Minibinder edits against a Chloroflexota ABM domain-containing protein

A methionine sat in the middle of this site, its flexible, nonpolar side chain projecting from a helix between two histidines. The target was an ABM domain-containing protein from Chloroflexota, possibly just one domain of it, and the binder was a 65-residue minibinder. All structures and binding outcomes here were computational predictions, and none was measured.

Target sequence: MYGTIARMRIKPGAEALFRAQMDAMGNMSLQGHGWISTMIYQSDSDPREVWMAVTFESREAYHANAQRPNQHMHYLLMRGCIEEDPEWHDGEIVAQMPAGWLDRTRDAEGARQAQRSSATETAGA

Starting binder: MPKLSDIRISGVYVDEDGNVHVELSMEDDGELVTPILRFTPEKFILFLKFLKSNGAKSDYDEYEQ

Backbone model:
Amino acid sequence: MYGTIARMRIKPGAEALFRAQMDAMGNMSLQGHGWISTMIYQSDSDPREVWMAVTFESREAYHANAQRPNQHMHYLLMRGCIEEDPEWHDGEIVAQMPAGWLDRTRDAEGARQAQRSSATETAGA
Amino acid sequence: MPKLSDIRISGVYVDEDGNVHVELSMEDDGELVTPILRFTPEKFILFLKFLKSNGAKSDYDEYEQ
């Protein structure tokens, strides 16, 4: 998996518009082409500072999407809501651990291990 | 370099759930770019004001019969 983490600063008064654009893009234009997810969070210390994390299946999918004709318009729309160019931090995603991922693997075998707790190596786990 | 004023609103459609589908169009490096964005009605109004305040045109502006 590959993607970016981008820092952006929203223009004063453009917060609702920025969210409306991101919702619109997430509903239609990002689907397919190796896109996995987008997360956007707002800094507690500055409500106009947002961080966007975009995840793609591969480095190739990420770069191919950046070259799509429609992607230029999407960036132009987003750029109109922010004060300056985003800070892009592109990279390989080396770990992803969603909530409950550990419980799902442990439910398949952890319930069996709980029943066999006398045979486990757990001295204080 | 394309600008926000180069974007046209080339189509608007309201679906059965009341969501607004907006077709935009823009020429970028000789290629026509036509994404479709979907908004709730309230968010569509915000988006429309943004585009018009940045000089975008609508094909519907010629519809004055």

That methionine was target M73, and binder L24, M26, V33 and P35 surrounded it from two strands. Binder L4 and I7 lay against target L76 and L77, while binder D28 hydrogen-bonded to target H72. Binder F39 and the helix residues K43, L46, F47 and F50 mostly faced a second target helix, from A16 to A24. Every edit below was in the binder, and each variant was built on and compared with the running best, initially the starting design.

The first variant combined D28N, P35Y and F50A. D28 had bonded to target H72, P35 had rested on M73, and F50 had covered L17 and G80. It scored far below the start, and no reliable complex was predicted. Removing a charge, crowding the strand or losing a large ring could each have contributed.

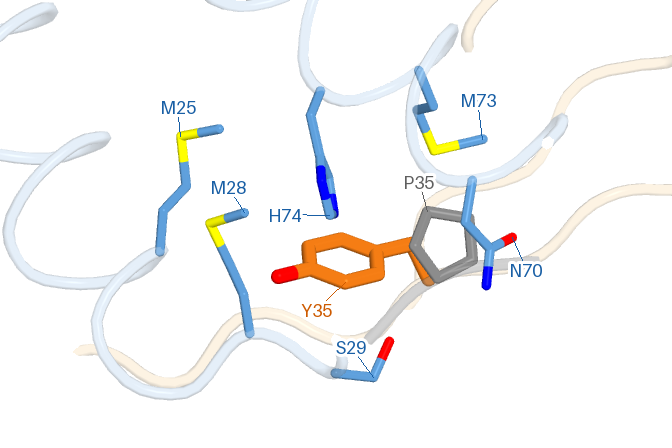
P35Y near target M73 and H74, with the old side chain gray, the new one orange and target residues blue. Dashes in these pictures mark polar contacts in a single prediction; a bond that most other predictions lack is treated as absent in the text.

Next came I7R and F47I, replacing two residues that touched target L77, with I7 also reaching L76 and F47 reaching L17 and Q21. The calculation strongly disfavored the pair and gave no dependable binding mode. Arginine would bring a charge to a leucine patch, and isoleucine was probably too short to span what the ring had covered.

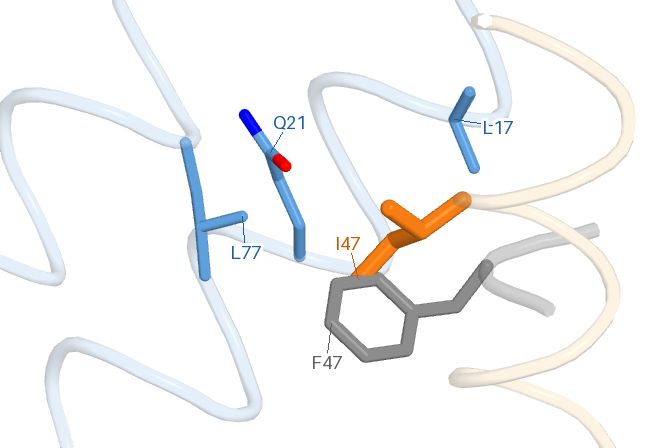
F47I beside target L17, Q21 and L77.

K3M and L51D changed residues that only grazed target L76 and L77, respectively. This variant was far inferior by the score, with its placement uncertain. Such light contacts explained little, though aspartate may have destabilized the binder helix or been poorly solvated near L77.

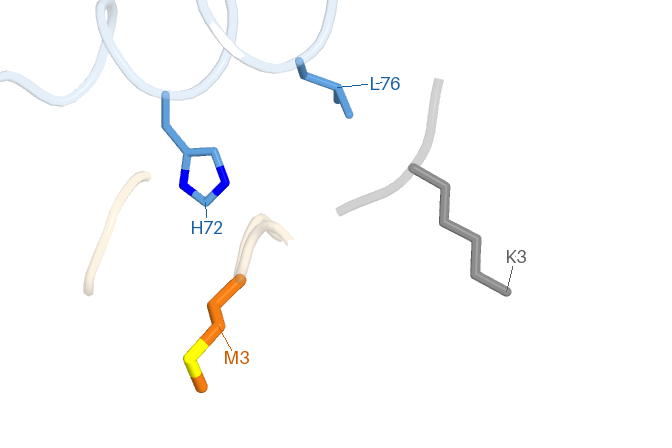
K3M overlaid on the earlier pose, near target H72 and L76.

E27Y and P35E paired a position without steady target contact with the proline on target M73. The variant scored above the start and became the running best. E35 packed against target H74 and hydrogen-bonded to it, while Y27 still made no consistent contact. Binder M26 gained target H72 and F50 gained C81, as L4, E31 and V33 lost L76, P69 and M73, respectively. A carboxylate reaching histidine was the likeliest benefit, although the two edits were never separated.

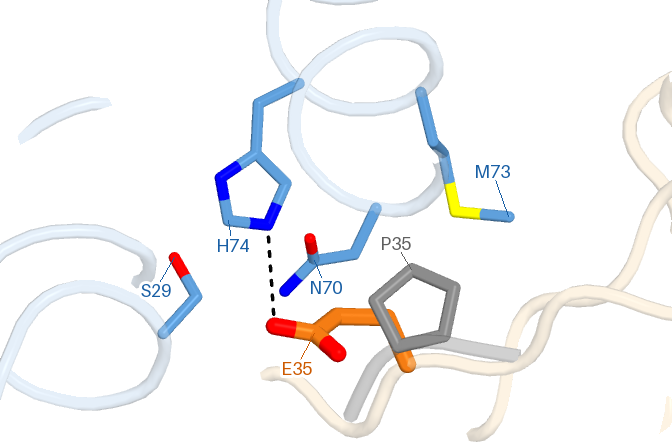
P35E among target S29, N70, M73 and H74.

E35D, L37I and L46M altered the new partner of target H74, a leucine on A24 and M25, and a leucine on A16. The result scored about level with the running best and was not kept. D35 retained the H74 bond and packed on N70. I37 made only glancing contacts, M46 added L17, and binder F47 lost Q21. The shorter acid apparently sufficed, though small gains and losses may have cancelled.

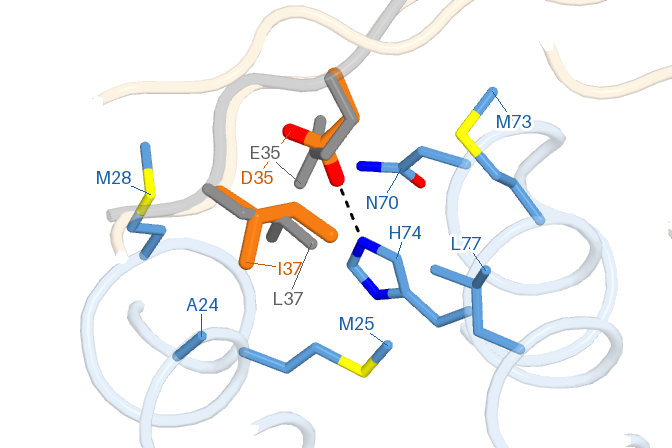
E35D and L37I with target A24, M28, N70 and H74.

In V14T, S25W and I36T, the valine had no steady target contact, the serine brushed M73 and the isoleucine brushed M28. The calculation favored this set, so all three edits joined the running best. The new side chains touched the target no more than the old ones. Elsewhere, binder L4 regained L76 and V33 regained M73, while I7 lost M73 and F50 lost C81. The contacts did not explain the gain. Threonine and tryptophan suit strands, so an effect on the binder's own sheet was possible.

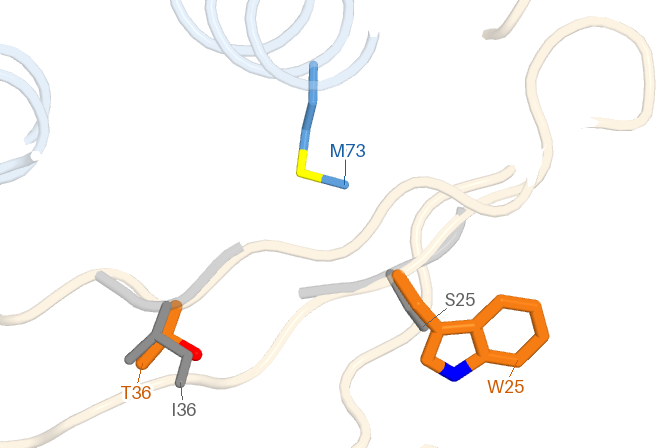
I36T and S25W, shown with target M73.

E16D shortened a loop residue with no regular target partner, and R38M replaced an arginine skimming target A24 and N27. The score was essentially unchanged, and the running best stayed. M38 skimmed the same residues and D16 remained uninvolved, suggesting that the arginine's charge mattered little.

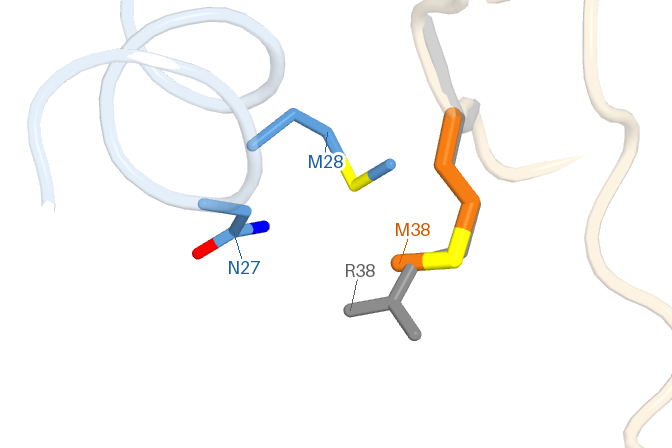
R38M near target N27 and M28.

T36V and K43E changed a residue lightly touching target M28 and a lysine that packed on A20 and formed a salt bridge with D23. The calculation neither favored nor disfavored them, and they were left behind. V36 still brushed M28, and E43 stayed on A20 but put a negative charge near D23. Binder E35 gained a hydrogen bond to S29, I7 gained M73 and F50 gained C81. Either the salt bridge was worth little, as is common at exposed edges, or these additions compensated.

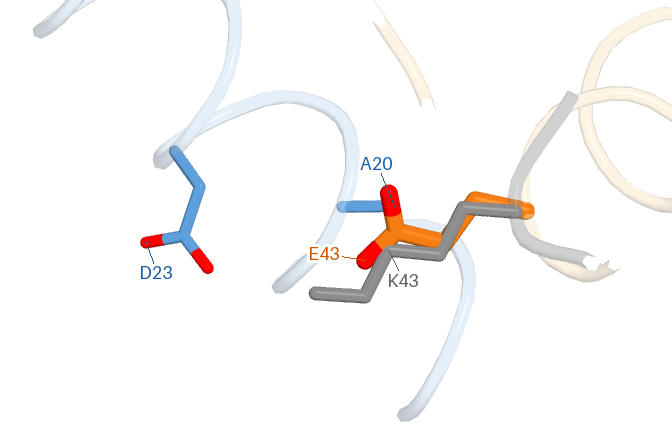
K43E beside target A20 and D23.

Another variant carried L24F, R38A and F50W. L24 had sat on target M73, R38 at the fringe by A24 and N27, and F50 on L17 and G80. It scored far below the running best and yielded no trustworthy complex. Since methionine had been tolerated at 38, I suspected the two enlarged side chains of overfilling snug spaces.

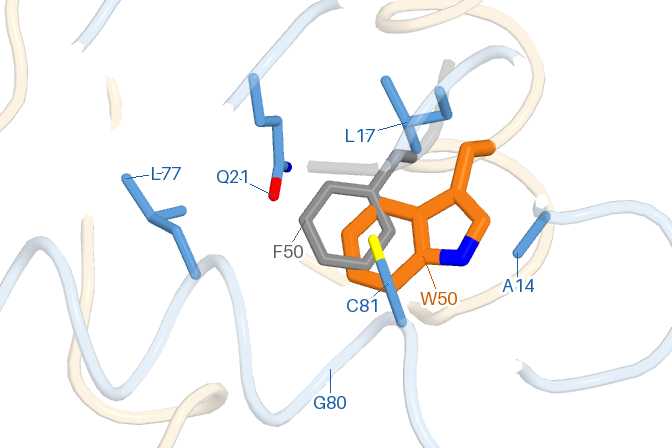
F50W with target L17, Q21, L77, G80 and C81.

K3R, L4M and L51Q involved a lysine grazing target L76, a leucine packed on L76 and L77, and a leucine grazing L77. Together they were heavily disfavored by the calculation. R3 behaved like the lysine, M4 kept only L77, and Q51 had no steady contact. Binder I7 picked up M73 and F50 picked up C81, but thinner nonpolar cover over the two target leucines may have outweighed that.

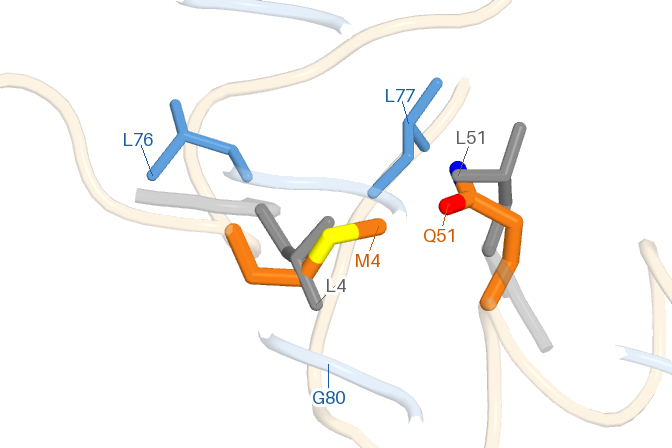
L4M and L51Q near target L76, L77 and G80.

P2L replaced a proline just touching target L76, and Y60D replaced a tyrosine without steady contact in the binder's second helix. This variant was on a par by the score and was not adopted. L2 brushed H72 as well as L76, and D60 found no partner, consistent with both positions being peripheral.

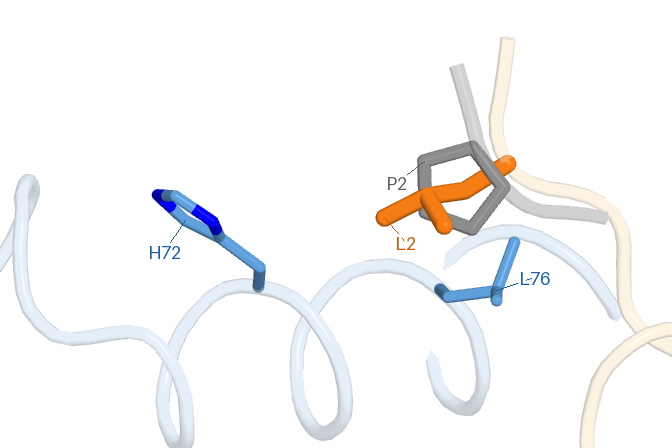
P2L near target H72 and L76.

Then came K3L, L24E and W25V. K3 had lightly touched target L76, L24 had packed on M73, and W25 had grazed that same methionine. The variant was much inferior by the score and could not be placed with confidence. Burying a carboxylate against methionine seemed the likeliest cost, though the tryptophan was lost too.

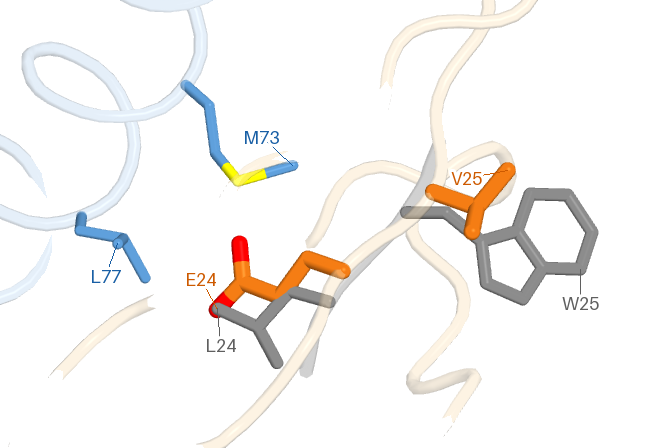
L24E and W25V overlaid on the earlier pose, with target M73 and L77.

I7F, E35S and L46F followed. I7 lay on target L76 and L77, and L46 on A16. In the running best, E35 now packed on M28 and H74 and hydrogen-bonded to both N70 and H74. The variant scored below that design. F7 added M73 as binder L24 lost it, and F46 stayed on A16. S35 touched M73 and kept the H74 bond, but missed N70 and M28. Serine's shorter reach and lack of charge, or the ring at 7 displacing L24, could account for the drop.

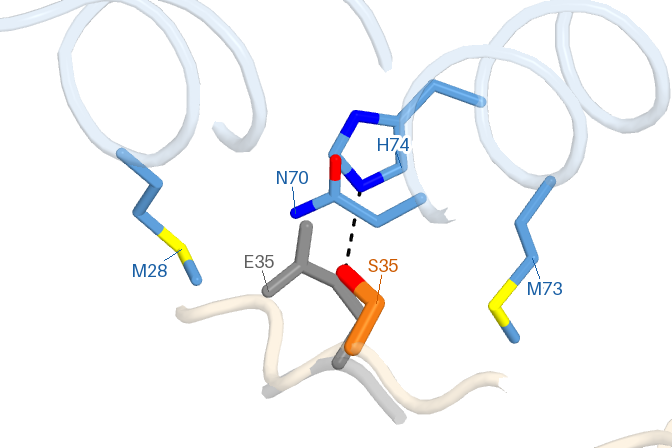
E35S among target M28, N70, M73 and H74.

D28L and F47W replaced the hydrogen-bond partner of target H72 and the ring spanning L17, Q21 and L77. They were sharply disfavored by the calculation. L28 merely packed on H72. W47 gained a hydrogen bond to Q21 but lost L77, while binder F39 lost A20 and L46 gained L17. The larger ring seemed to disturb its neighbors and no longer bridged the two target helices.

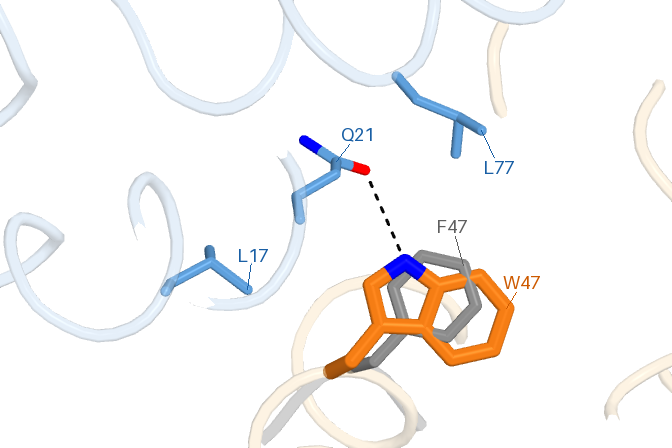
F47W with target L17, Q21 and L77.

L24A, D28Y and L51P changed residues that had packed on target M73, bonded to H72 and brushed L77, respectively. The combination scored far below the running best. Binder A24 hardly reached M73, Y28 packed on P69 and H72 without the hydrogen bond, and P51 had no steady contact. New contacts from binder M1 and P2 to H72, and from I7 to M73, did not rescue it. A cavity at 24, the missing bond and a proline in the helix were all plausible causes.

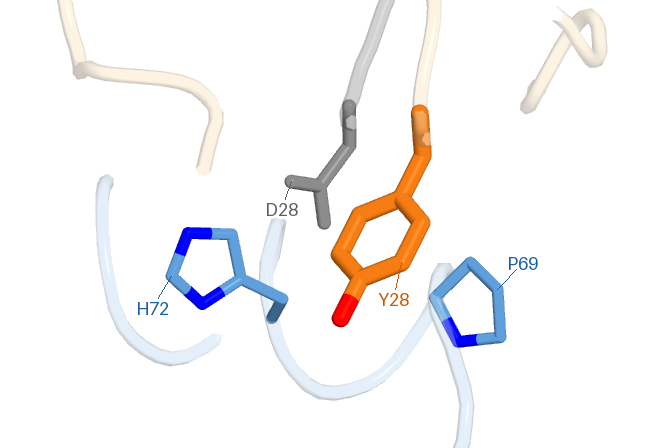
D28Y beside target P69 and H72.

With D28T, V33F and F50N, the affected contacts were D28 to target H72, V33 to P69 and M73, and F50 to L17 and G80. The calculation disfavored this variant by a wide margin and produced no convincing complex. Asparagine would cover that nonpolar patch poorly, although the other two edits could have contributed as much.

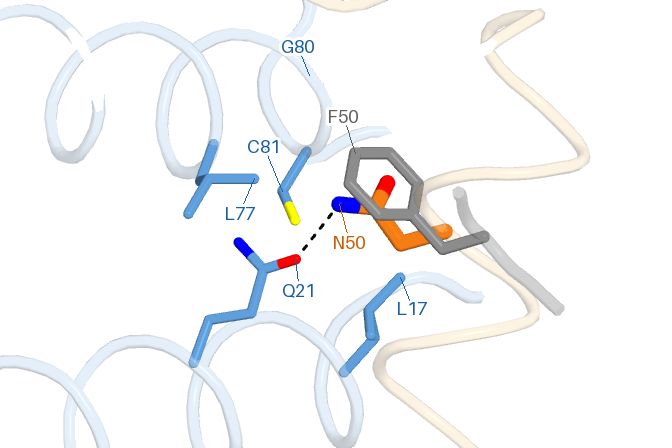
F50N with target L17, Q21, L77, G80 and C81.

L24A was also paired with F39Y, changing the leucine on target M73 and the ring on target A20 and A24. This was far inferior by the score. Binder A24 still packed on M73, and Y39 kept both alanines while adding a hydrogen bond to Q21. The contacts alone did not explain the loss, but alanine fills much less space than leucine, and a buried hydroxyl must shed water.

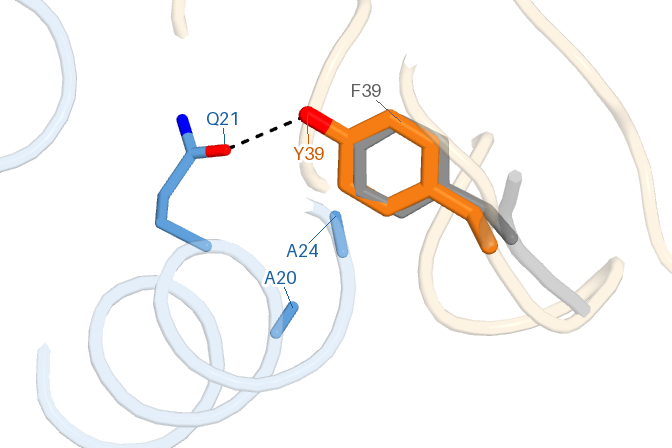
F39Y beside target A20, Q21 and A24.

L4E, E35D and R38S altered the leucine on target L76 and L77, the glutamate bonded to N70 and H74, and the arginine skimming A24 and N27. The variant scored far below the running best. E4 left both leucines for G80, D35 kept both hydrogen bonds but lost its packing on M28 and H74, and S38 brushed only A24. Binder I7 gained M73. Because D35 had appeared in a neutral variant, the charge at 4 was the main suspect.

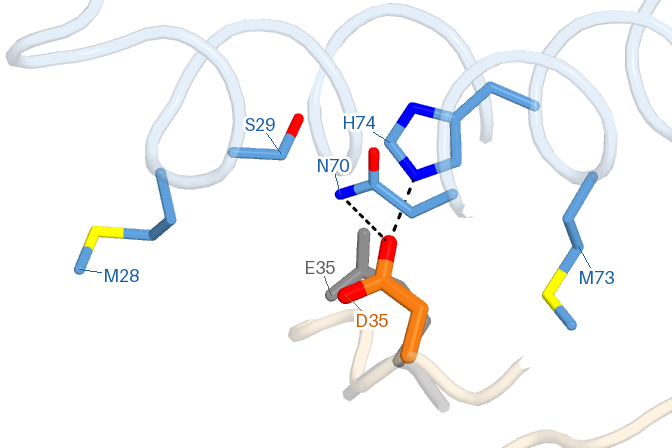
E35D among target M28, S29, N70, M73 and H74.

E35G and F47N removed the glutamate engaging target M28, N70 and H74 and the ring covering L17, Q21 and L77. The pair was strongly disfavored by the calculation, with no credible docking. Glycine offered no side chain and asparagine little nonpolar surface, so two separate anchors were probably weakened at once.

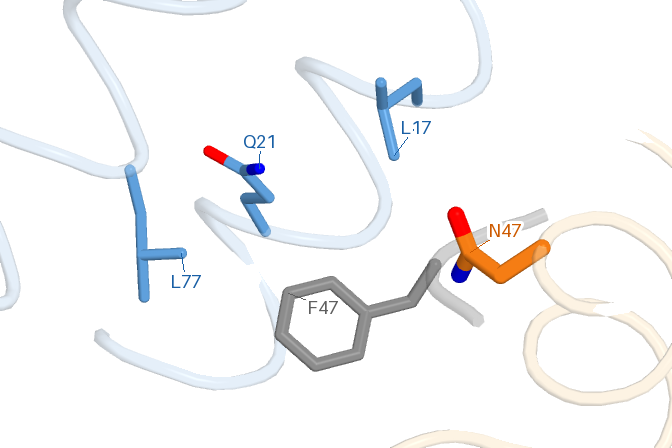
F47N overlaid on the earlier pose, with target L17, Q21 and L77.

The overall best was the sixth variant, carrying V14T, S25W, E27Y, P35E and I36T. It scored far above the start, and its interface was predicted with confidence.

Final binder: MPKLSDIRISGVYTDEDGNVHVELWMYDDGELVTETLRFTPEKFILFLKFLKSNGAKSDYDEYEQ

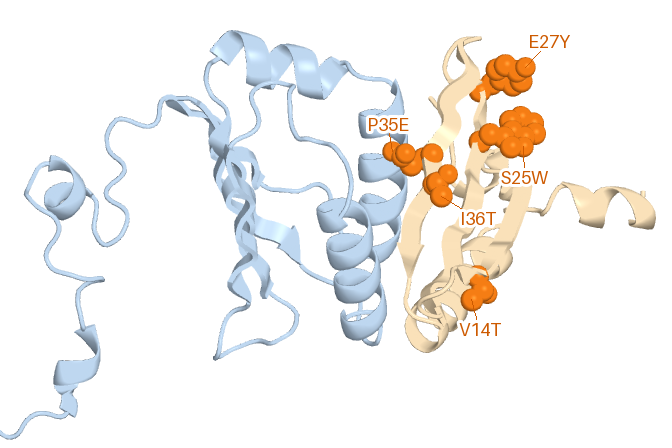
The whole final complex, with the target pale blue, the binder pale orange and side chains that differ from the start as orange spheres.

The predictions favored a closely fitted nonpolar surface with acids facing the two target histidines. Binder L24, M26 and V33 enclosed target M73, L4 and I7 covered L76 and L77, and L37 and F39 lay over target M28, A24 and A20. On the binder helix, L46 met A16, F47 bridged L17 and L77, and F50 covered L17 and G80. Binder D28 bonded to H72, while position 35 did best with a carboxylate able to reach N70 and H74. Positions 2, 16, 38, 43, 46 and 60 tolerated the changes made in the neutral variants, even a charge reversal at 43.

The predictions argued against charges at 4, 7 or 24, resizing L24 or the phenylalanines at 47 and 50, giving up the acid at 28, and putting polar residues or proline at 51. Each warning rested on edits made in combination, so none was isolated. Still, an extra hydrogen bond from Y39 or W47 did not save either variant, and the calculation favored designs that left the existing nonpolar core intact.